Tuning a nanobody against a Mesorhizobium DUF4279 protein

The target is a DUF4279 domain-containing protein from Mesorhizobium.

Target sequence: MAEISQSSASLRLFGDDLDPAELTKLLAGQPTYAVRKGDLHTYPPSQPPRIALKGLWRLSSESGKGDQLDHQIASILKTLTSDLGIWADLVRRFKVDMFCGVWLDEENQGLGFTPGTLQMLGERGIKLDLDIYYGLEPDLLAAQPLAK

Starting nanobody, numbered sequentially rather than by an antibody scheme: EVQLVESGGGLVQPGGSLRLSCAASGRTIRYYTLAWYRQAPGKGRELVAGITSNGNTEYADSVKGRFTISRDNAKNTLYLQMNSLRPEDTAVYYCAAVYGGGSDYVDDALIEWSYWGQGTLVTVSS

Predicted starting complex, target first:
């Protein structure tokens, strides 16, 4: 089976009225990054302070070599609430997606998703968004920040 | 390694125009998300405009309709066309780059920028 060179996944919720503490409580899990619209954010310390244009709640997988994408998505969702009523409310109130990076290094490569992962995304109303790249040099992969 | 160098800043009267350029070297910017930030004295650095690798753009509310971000991958250069300048636009303008960085829009709270330019000063003086 041809295998992609790298993958990553991030669950993201965006909105002008997004309250990170409320979402952390509702989702029953800690984000890797969260901010209110208008807040001055200083993380990581090596970045200049910046003003957030939107509220954001994000939970990212670790980046991984090879085809890790199905596992990355499932691991994110399994750490969060399984209450579909909460998910329906969040999707109504915010923009919600599972944003995924996929890096190809050969002409004919593929990836797959298990029915369980697809069911978890579908029943929660989460859009799957794939950002697919081809022909990258290995050192460019090392430079990609995926979210901490 | 990417190096970013801004140019085109200067002194301009209110209502005037400037075009900023950010020349990149070391790597093609084709797969990079790029942005212009600005920082006025005593304030935080704020996103002015961003453009994803696939061409989607986003603007701060304060500049919508006046500023236009663009990229020329063949010239490895990012641009900011600034029209109808106001004294409130006075700041040091920085370009920033990160590999990949999202397909739908740029949100400065999401992005850990890998590369920053040194900045170019824009002064809008009445």
């Amino acid at each position: 089976m041809a295998e992609i060179s790298q993958s990553s996944a991030s669950l993201r919720l965006f909105g002008d009225d997004l309250d990170p503490a409320e979402l952390t409580k509702l989702l029953a899990g800690q984000p890797t990054y969260a901010v209110r619209k208008g807040d001055l954010h200083t993380y990581p310390p090596s970045q200049p302070p910046r003003i957030a244009l939107k509220g954001l709640w994000r939970l990212s997988s670790e980046s991984g070599k090879g085809d890790q994408l199905d596992h990355q998505i499932a691991s994110i969702l399994k750490t969060l609430t399984s209450d579909l009523g909460i998910w329906a409310d969040l999707v109504r109130r915010f923009k919600v997606d599972m944003f995924c990076g996929v890096w190809l290094d050969e002409e004919n490569q593929g990836l797959g998703f298990t029915p369980g992962t697809l069911q978890m995304l579908g029943e929660r109303g989460i859009k799957l968004d794939l950002d697919i790249y081809y022909g990258l040099e290995p050192d460019l992969l090392a430079a990609q920040p995926l979210a901490k | 390694e990417v190096q970013l160098v801004e140019s085109g800043g200067g002194l301009v009267q209110p209502g005037g125009s400037l075009r900023l350029s950010c020349a990149a070297s070391g790597r093609t910017i084709r797969y990079y998300t790029l942005a212009w930030y600005r920082q006025a004295p005593g304030k935080g650095r704020e996103l002015v405009a961003g453009i994803t690798s696939n061409g989607n753009t986003e603007y701060a509310d304060s500049v919508k309709g006046r500023f236009t971000i663009s990229r020329d991958n063949a010239k490895n250069t990012l641009y900011l066309q600034m029209n109808s300048l106001r004294p409130e636009d006075t700041a040091v303008y920085y370009c920033a780059a990160v590999y990949g960085g999202g397909s739908d829009y740029v949100d400065d709270a999401l992005i850990e920028w890998s590369y920053w330019g040194q900045g170019t000063l824009v002064t809008v003086s009445s």

All structures and binding effects described here are predicted by computation, and none has been measured in a laboratory.

The first variant carries V98L in the binder's third complementarity-determining loop, CDR3, and computed binding is essentially unchanged. Neither valine nor the longer leucine keeps a steady contact with the target. Binder Asp108 comes to rest against target Leu53, without evident benefit. The starting design remains the parent, the best design so far and the basis for each comparison.

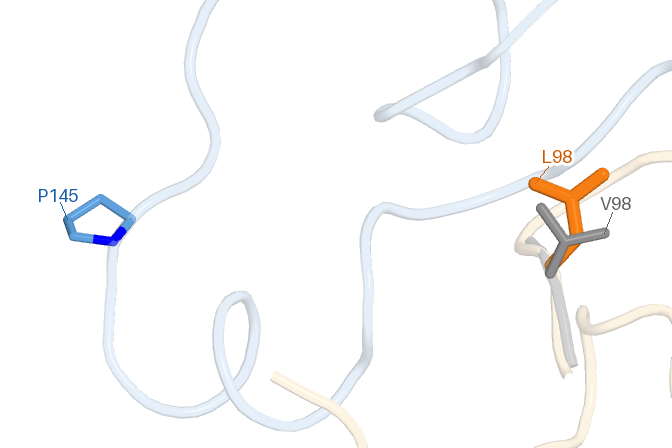
V98L near target Pro145, with the old side chain in gray, the new one in orange and the target in blue. Here and below, any dashes link polar atoms that lie close in one sampled model; the discussion ignores those that don't recur across predictions.

The substitution Y31F, in CDR1, makes no appreciable difference to the modelled interaction. It removes a hydroxyl group from a ring that has no lasting contact with the target before or after, and it is not kept.

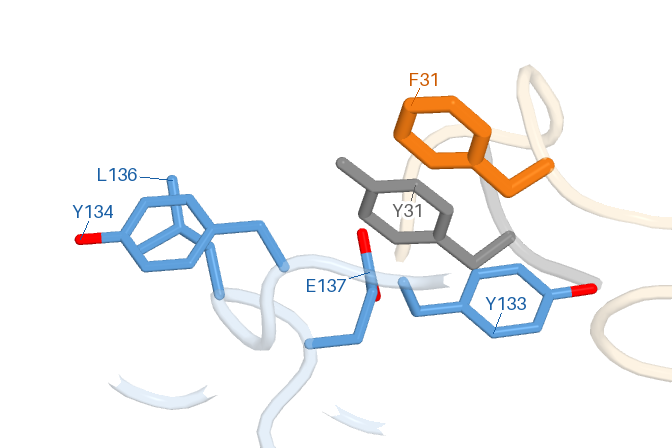
Y31F with target Tyr133, Tyr134, Leu136 and Glu137.

Combining Y99R, I111G and E112L in CDR3 is computed to be neutral. Binder Tyr99 lies against target Leu136 and Leu140, whereas arginine lies against target Tyr133. Gly111 loses the backbone hydrogen bond to target Arg50, and Leu112 gives up target Pro44 and only grazes Gln144. A new salt bridge from binder Asp107 to target Arg12 may offset these losses. The parent is retained.

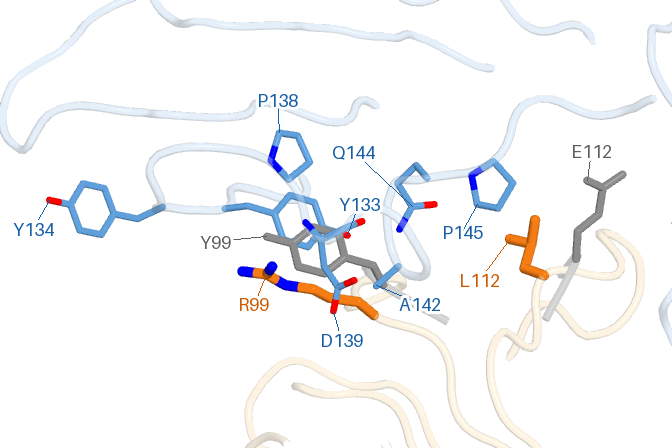
Y99R and E112L with target residues including Tyr133, Asp139 and Gln144.

The CDR3 variant G101F, S103L, A109D gives a large predicted loss. In the parent, Ser103 sits at the edge of target Phe99, Asp129 and Asp131, and Ala109 borders a hydrophobic target patch that includes Tyr33 and Leu56. Added bulk or charge could be hard to accommodate there, but the variant cannot be placed reliably on the target, so the cause is uncertain.

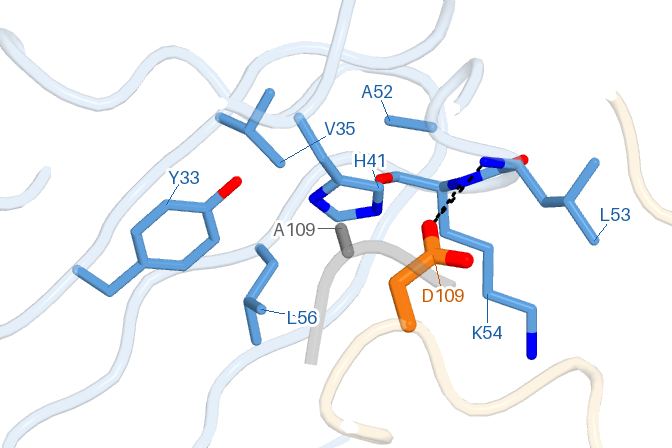
A109D with target residues including Tyr33, Val35, His41 and Leu56.

With Y31V, computed binding stays about level. Valine engages the target no more than tyrosine or phenylalanine does, which suggests that the interface does not need a ring at this CDR1 position.

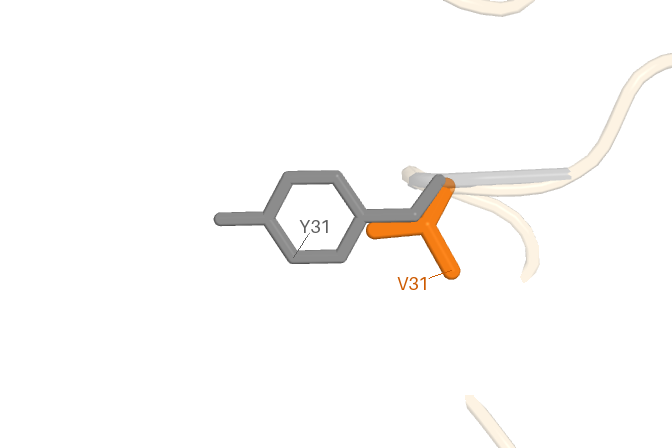
Y31V, with the parent overlaid on the variant's pose and no target residue near enough to draw.

When V98L, A109G and E112L are made together in CDR3, computed binding goes up. Gly109 forms a backbone hydrogen bond to target His41, perhaps because glycine allows a conformation that alanine resists. Leu112 keeps the glutamate's contact with target Pro44 and also reaches Gln47 and Ala143, a plausible fit for a nonpolar side chain among uncharged neighbors. Leu98 still has no steady partner. It is neutral alone, and E112L has appeared in a neutral combination, so the gain cannot be assigned to one substitution. This variant becomes the parent.

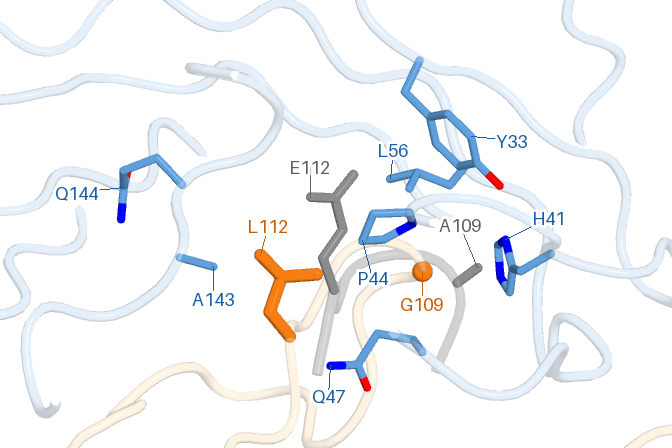
E112L and A109G with target residues including His41, Pro44, Gln47 and Ala143.

Adding Y99R, G102S and S103G weakens the modelled interaction. In this parent, Tyr99 nestles among target Tyr133, Leu136 and Leu140, while arginine keeps only Leu136 and turns toward Glu137 and Asp139. Gly103 loses the serine's hydrogen bond to target Arg12 and its contact with Phe99, and the backbone at binder position 102 switches from target Asp131 to Arg12. Poorer hydrophobic packing and a rearranged loop may both contribute.

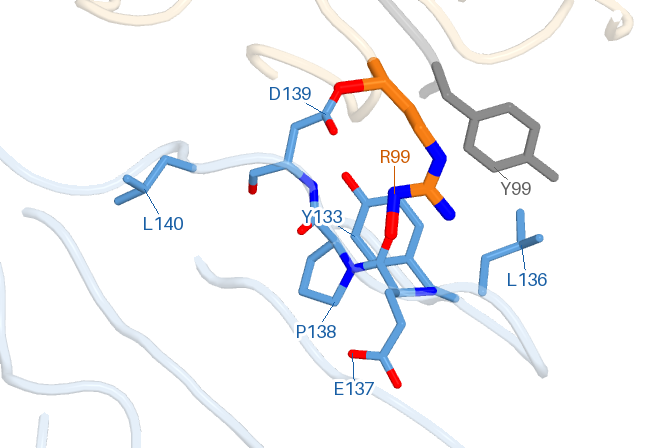
Y99R with target Tyr133 and the stretch from Leu136 to Leu140.

The single CDR3 substitution L110A produces neither a predicted gain nor a loss. Leucine touches target Tyr33, Arg58 and Pro145, whereas alanine only brushes Arg58. Those contacts apparently contribute little on balance. The parent keeps Leu110.

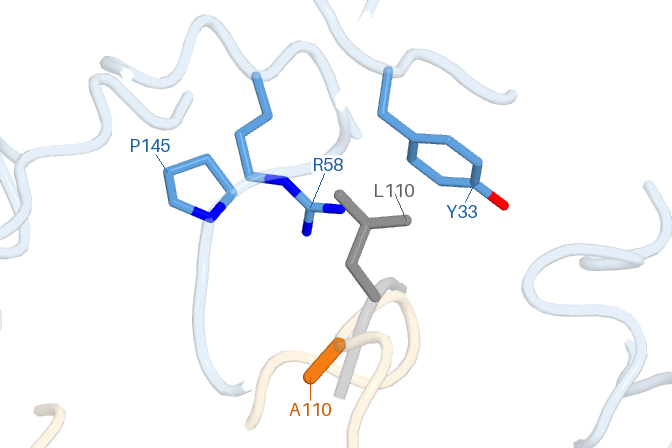
L110A with target Tyr33, Arg58 and Pro145.

A variant joining E58Q in CDR2 with S103N and G109L is computed to be unfavorable. Neutralizing binder Glu58 removes its salt bridge with target Lys54, and Leu109 lacks the glycine's backbone bond to target His41. Asn103 hydrogen bonds to target Asp129 in place of Arg12. The binder also shifts on the target, making these effects difficult to separate.

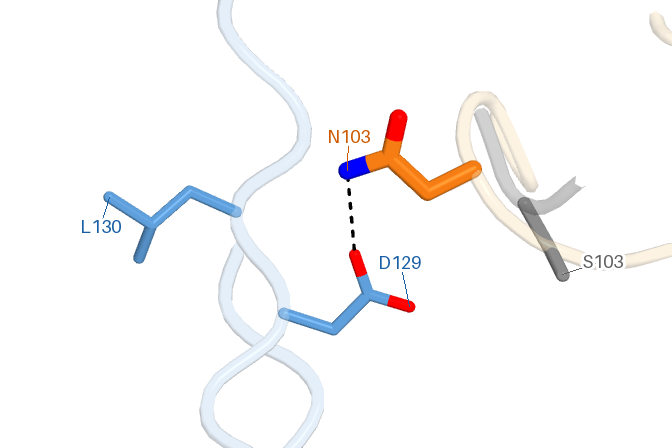
S103N near target Asp129 and Leu130, with the parent overlaid on the variant's pose.

With Y32I in CDR1, plus L98Y and S103T, computed binding goes down sharply. None of the new side chains holds a steady contact. Threonine retains a hydroxyl group, yet it loses the serine's contacts with target Arg12 and Phe99, and binder Tyr99 and Gly101 both let go of target Tyr133. Branching at position 103 or bulk at 98 may distort the loop, though Y32I could also contribute.

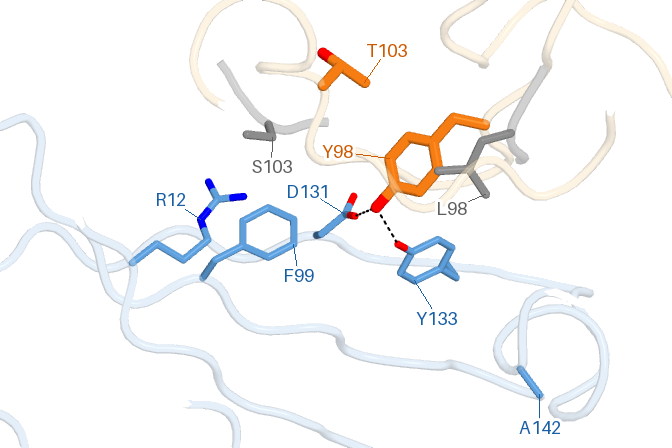
L98Y and S103T with target Arg12, Phe99, Asp131, Tyr133 and Ala142.

G55D, in CDR2, leaves the modelled interaction much as it was. Neither residue engages the target, so the added negative charge has no partner there. The substitution is not carried forward.

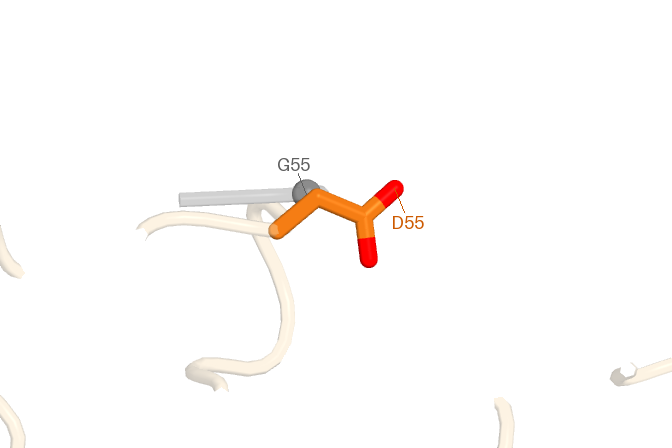
G55D, with no target residue near enough to draw.

The set L98I, Y99L and G101A brings a predicted loss. Ile98 gains contact with target Leu141 and Ala142, but Leu99 no longer reaches target Leu136. Ala101 also loses the glycine's backbone hydrogen bonds to target Asp131 and Tyr133. A reasonable inference is that the new hydrophobic contact cannot repay the loss of the ring and of a close backbone approach.

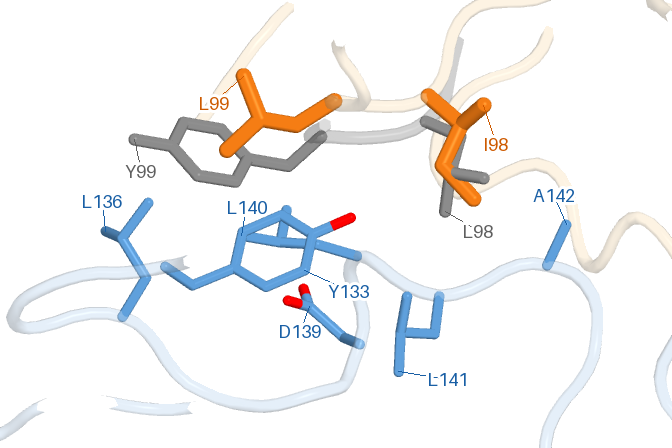
Y99L and L98I with target residues including Tyr133, Leu136, Leu140 and Leu141.

Introducing S53R in CDR2 with Y105F and S114T in CDR3 makes the modelled interaction stronger. Where Ser53 has no partner, the long, positive arginine forms a salt bridge with target Asp131. Thr114, with its extra methyl group, gains contact with target Ala143. Phe105, however, gives up the tyrosine's contacts with target Phe14, Lys54 and Lys95. Nearby, binder Ser103 now hydrogen bonds to target Lys127 and Asp129. The new polar contacts along this target strand plausibly outweigh the losses, although no substitution is tested alone. All three pass into the new parent.

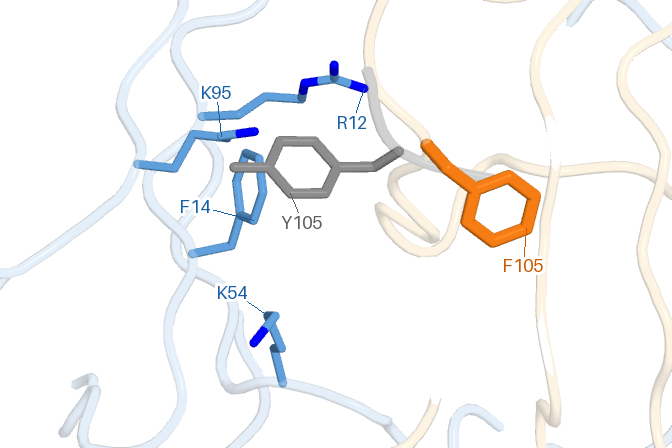
Y105F with target Arg12, Phe14, Lys54 and Lys95.

Y99R, G100H and S103Y together are computed to be strongly unfavorable. His100 gains contact with target Phe99 and a hydrogen bond to Tyr133. Against that, Arg99 loses target Tyr133 and Leu140, and Tyr103 makes none of the serine's bonds to target Lys127 and Asp129. Binder Arg27 also loses its salt bridge with target Asp139. The larger side chains probably disturb a closely fitted loop.

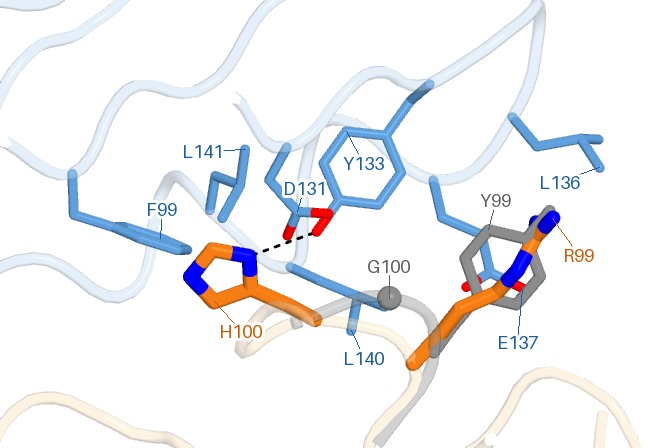
Y99R and G100H with target residues including Phe99, Tyr133, Leu136 and Leu140.

For Y99H, G102D and D108N, the result is a large predicted loss. The parent's Asp108 forms a salt bridge with target Arg12, lies against Leu56 and makes a backbone hydrogen bond to Arg58. Uncharged asparagine merely skims target Phe14. Asp102 now pairs with target Arg12, while His99 loses target Tyr133. Supplying the charge from another position seems not to make up for everything this variant gives away.

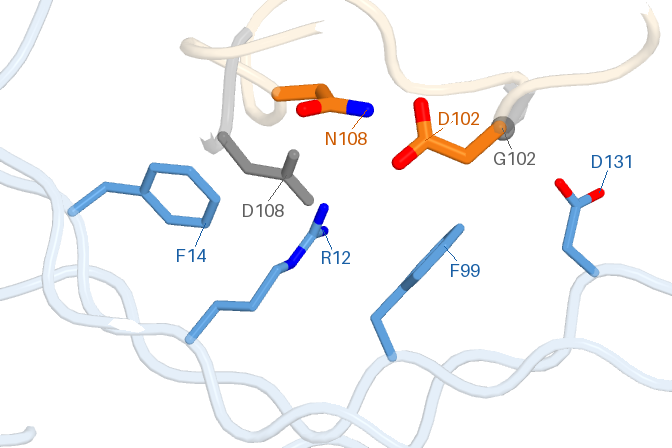
D108N and G102D with target Arg12, Phe14, Phe99 and Asp131, the parent overlaid on the variant's pose.

V106T, alone in CDR3, sends computed binding down. Valine rests against target Arg12 and Phe14. Threonine, similar in shape but polar, keeps Phe14, loses Arg12 and hydrogen bonds to target Lys95. Because this substitution is isolated, it suggests that nonpolar packing is worth more here than the added bond, perhaps because the hydroxyl must shed water to make it.

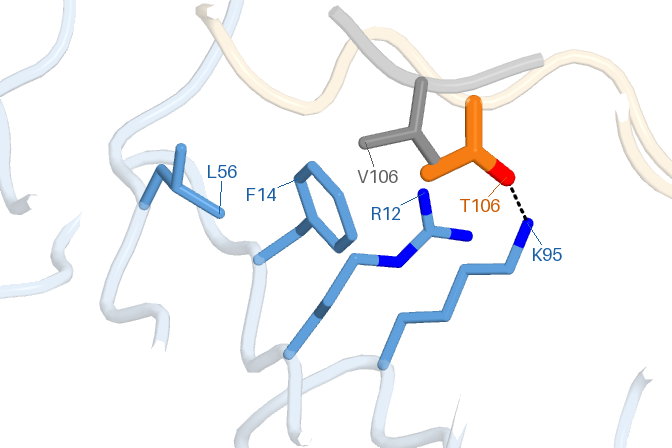
V106T with target Arg12, Phe14, Leu56 and Lys95.

L110A, repeated on the present parent, gives a predicted gain. Here leucine lies against target Arg58 only, and alanine makes glancing contacts with that residue and others, including target Pro44 and Pro145. Binder framework residue Trp116 recovers a hydrogen bond to target Gln47. A smaller side chain may let this version of the loop settle, but the contacts do not fully explain why the same substitution is neutral in the earlier parent. Ala110 is kept.

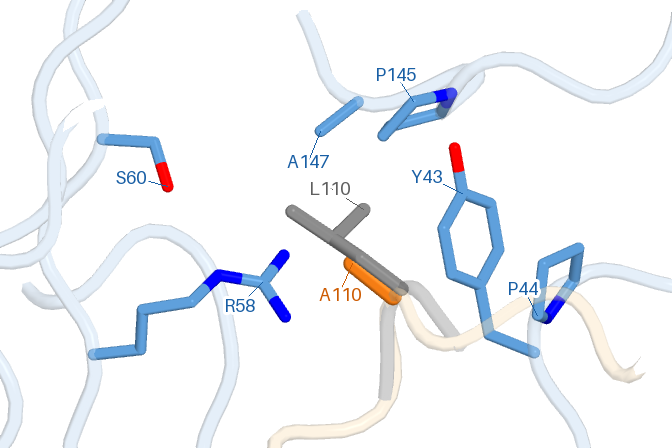
L110A with target residues including Tyr43, Pro44, Arg58 and Pro145.

With G102S, F105Y and I111G, the modelled interaction gets weaker. Each new residue gains hydrogen bonding: Ser102 to target Asp129, Tyr105 to target Arg12 and Asp97, and the Gly111 backbone to target Arg50. Meanwhile binder Val106 loses target Arg12 and Phe14, and binder Ser103 loses target Lys127. The new contacts seem to displace more valuable ones, consistent with the result for V106T.

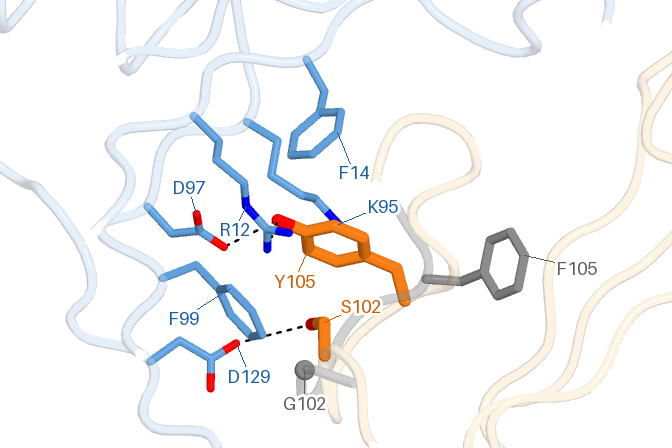
F105Y and G102S with target residues including Arg12, Phe14, Asp97 and Asp129.

The best design overall carries S53R, V98L, Y105F, A109G, L110A, E112L and S114T. Its computed binding is far stronger than that of the starting nanobody, although its interface is predicted with only moderate confidence.

Final sequence: EVQLVESGGGLVQPGGSLRLSCAASGRTIRYYTLAWYRQAPGKGRELVAGITRNGNTEYADSVKGRFTISRDNAKNTLYLQMNSLRPEDTAVYYCAALYGGGSDFVDDGAILWTYWGQGTLVTVSS

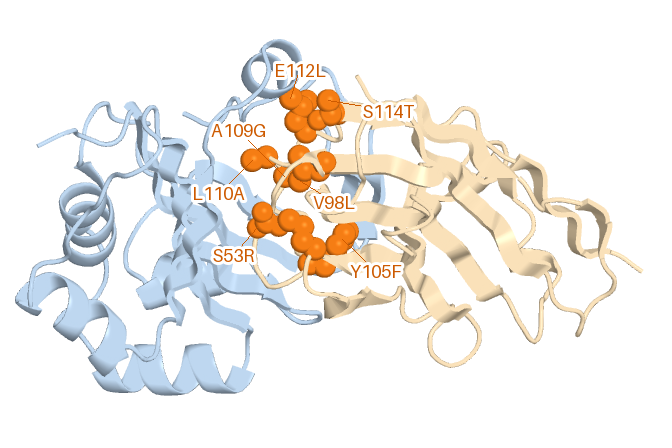
The final complex, with the target in pale blue, the binder in pale orange and side chains that differ from the start as orange spheres.

Against this target, the predictions favor an interface led by CDR3 and supported by the framework, where binder Tyr37, Arg45, Glu46, Leu47 and Trp116 meet the target between Gln47 and Leu53. For packing, they favor binder Tyr99 against target Tyr133, Leu136 and Leu140, nonpolar Val106 against target Arg12 and Phe14, and Leu112 and Thr114 beside target Ala143. The favored polar pairings are binder Arg53 with target Asp131, binder Arg27 with target Asp139, binder Asp108 with target Arg12, and the small binder Ser103 with target Lys127 and Asp129.

The predictions also favor glycine at binder positions 100 to 102 and 109 and, in the final context, alanine at 110. Every variant that replaces one of those glycines or Ser103 loses computed binding, though always alongside other substitutions. The changes to avoid are therefore added bulk in these parts of the loop, a polar residue at binder position 106, and new contacts that come at the expense of the established ones.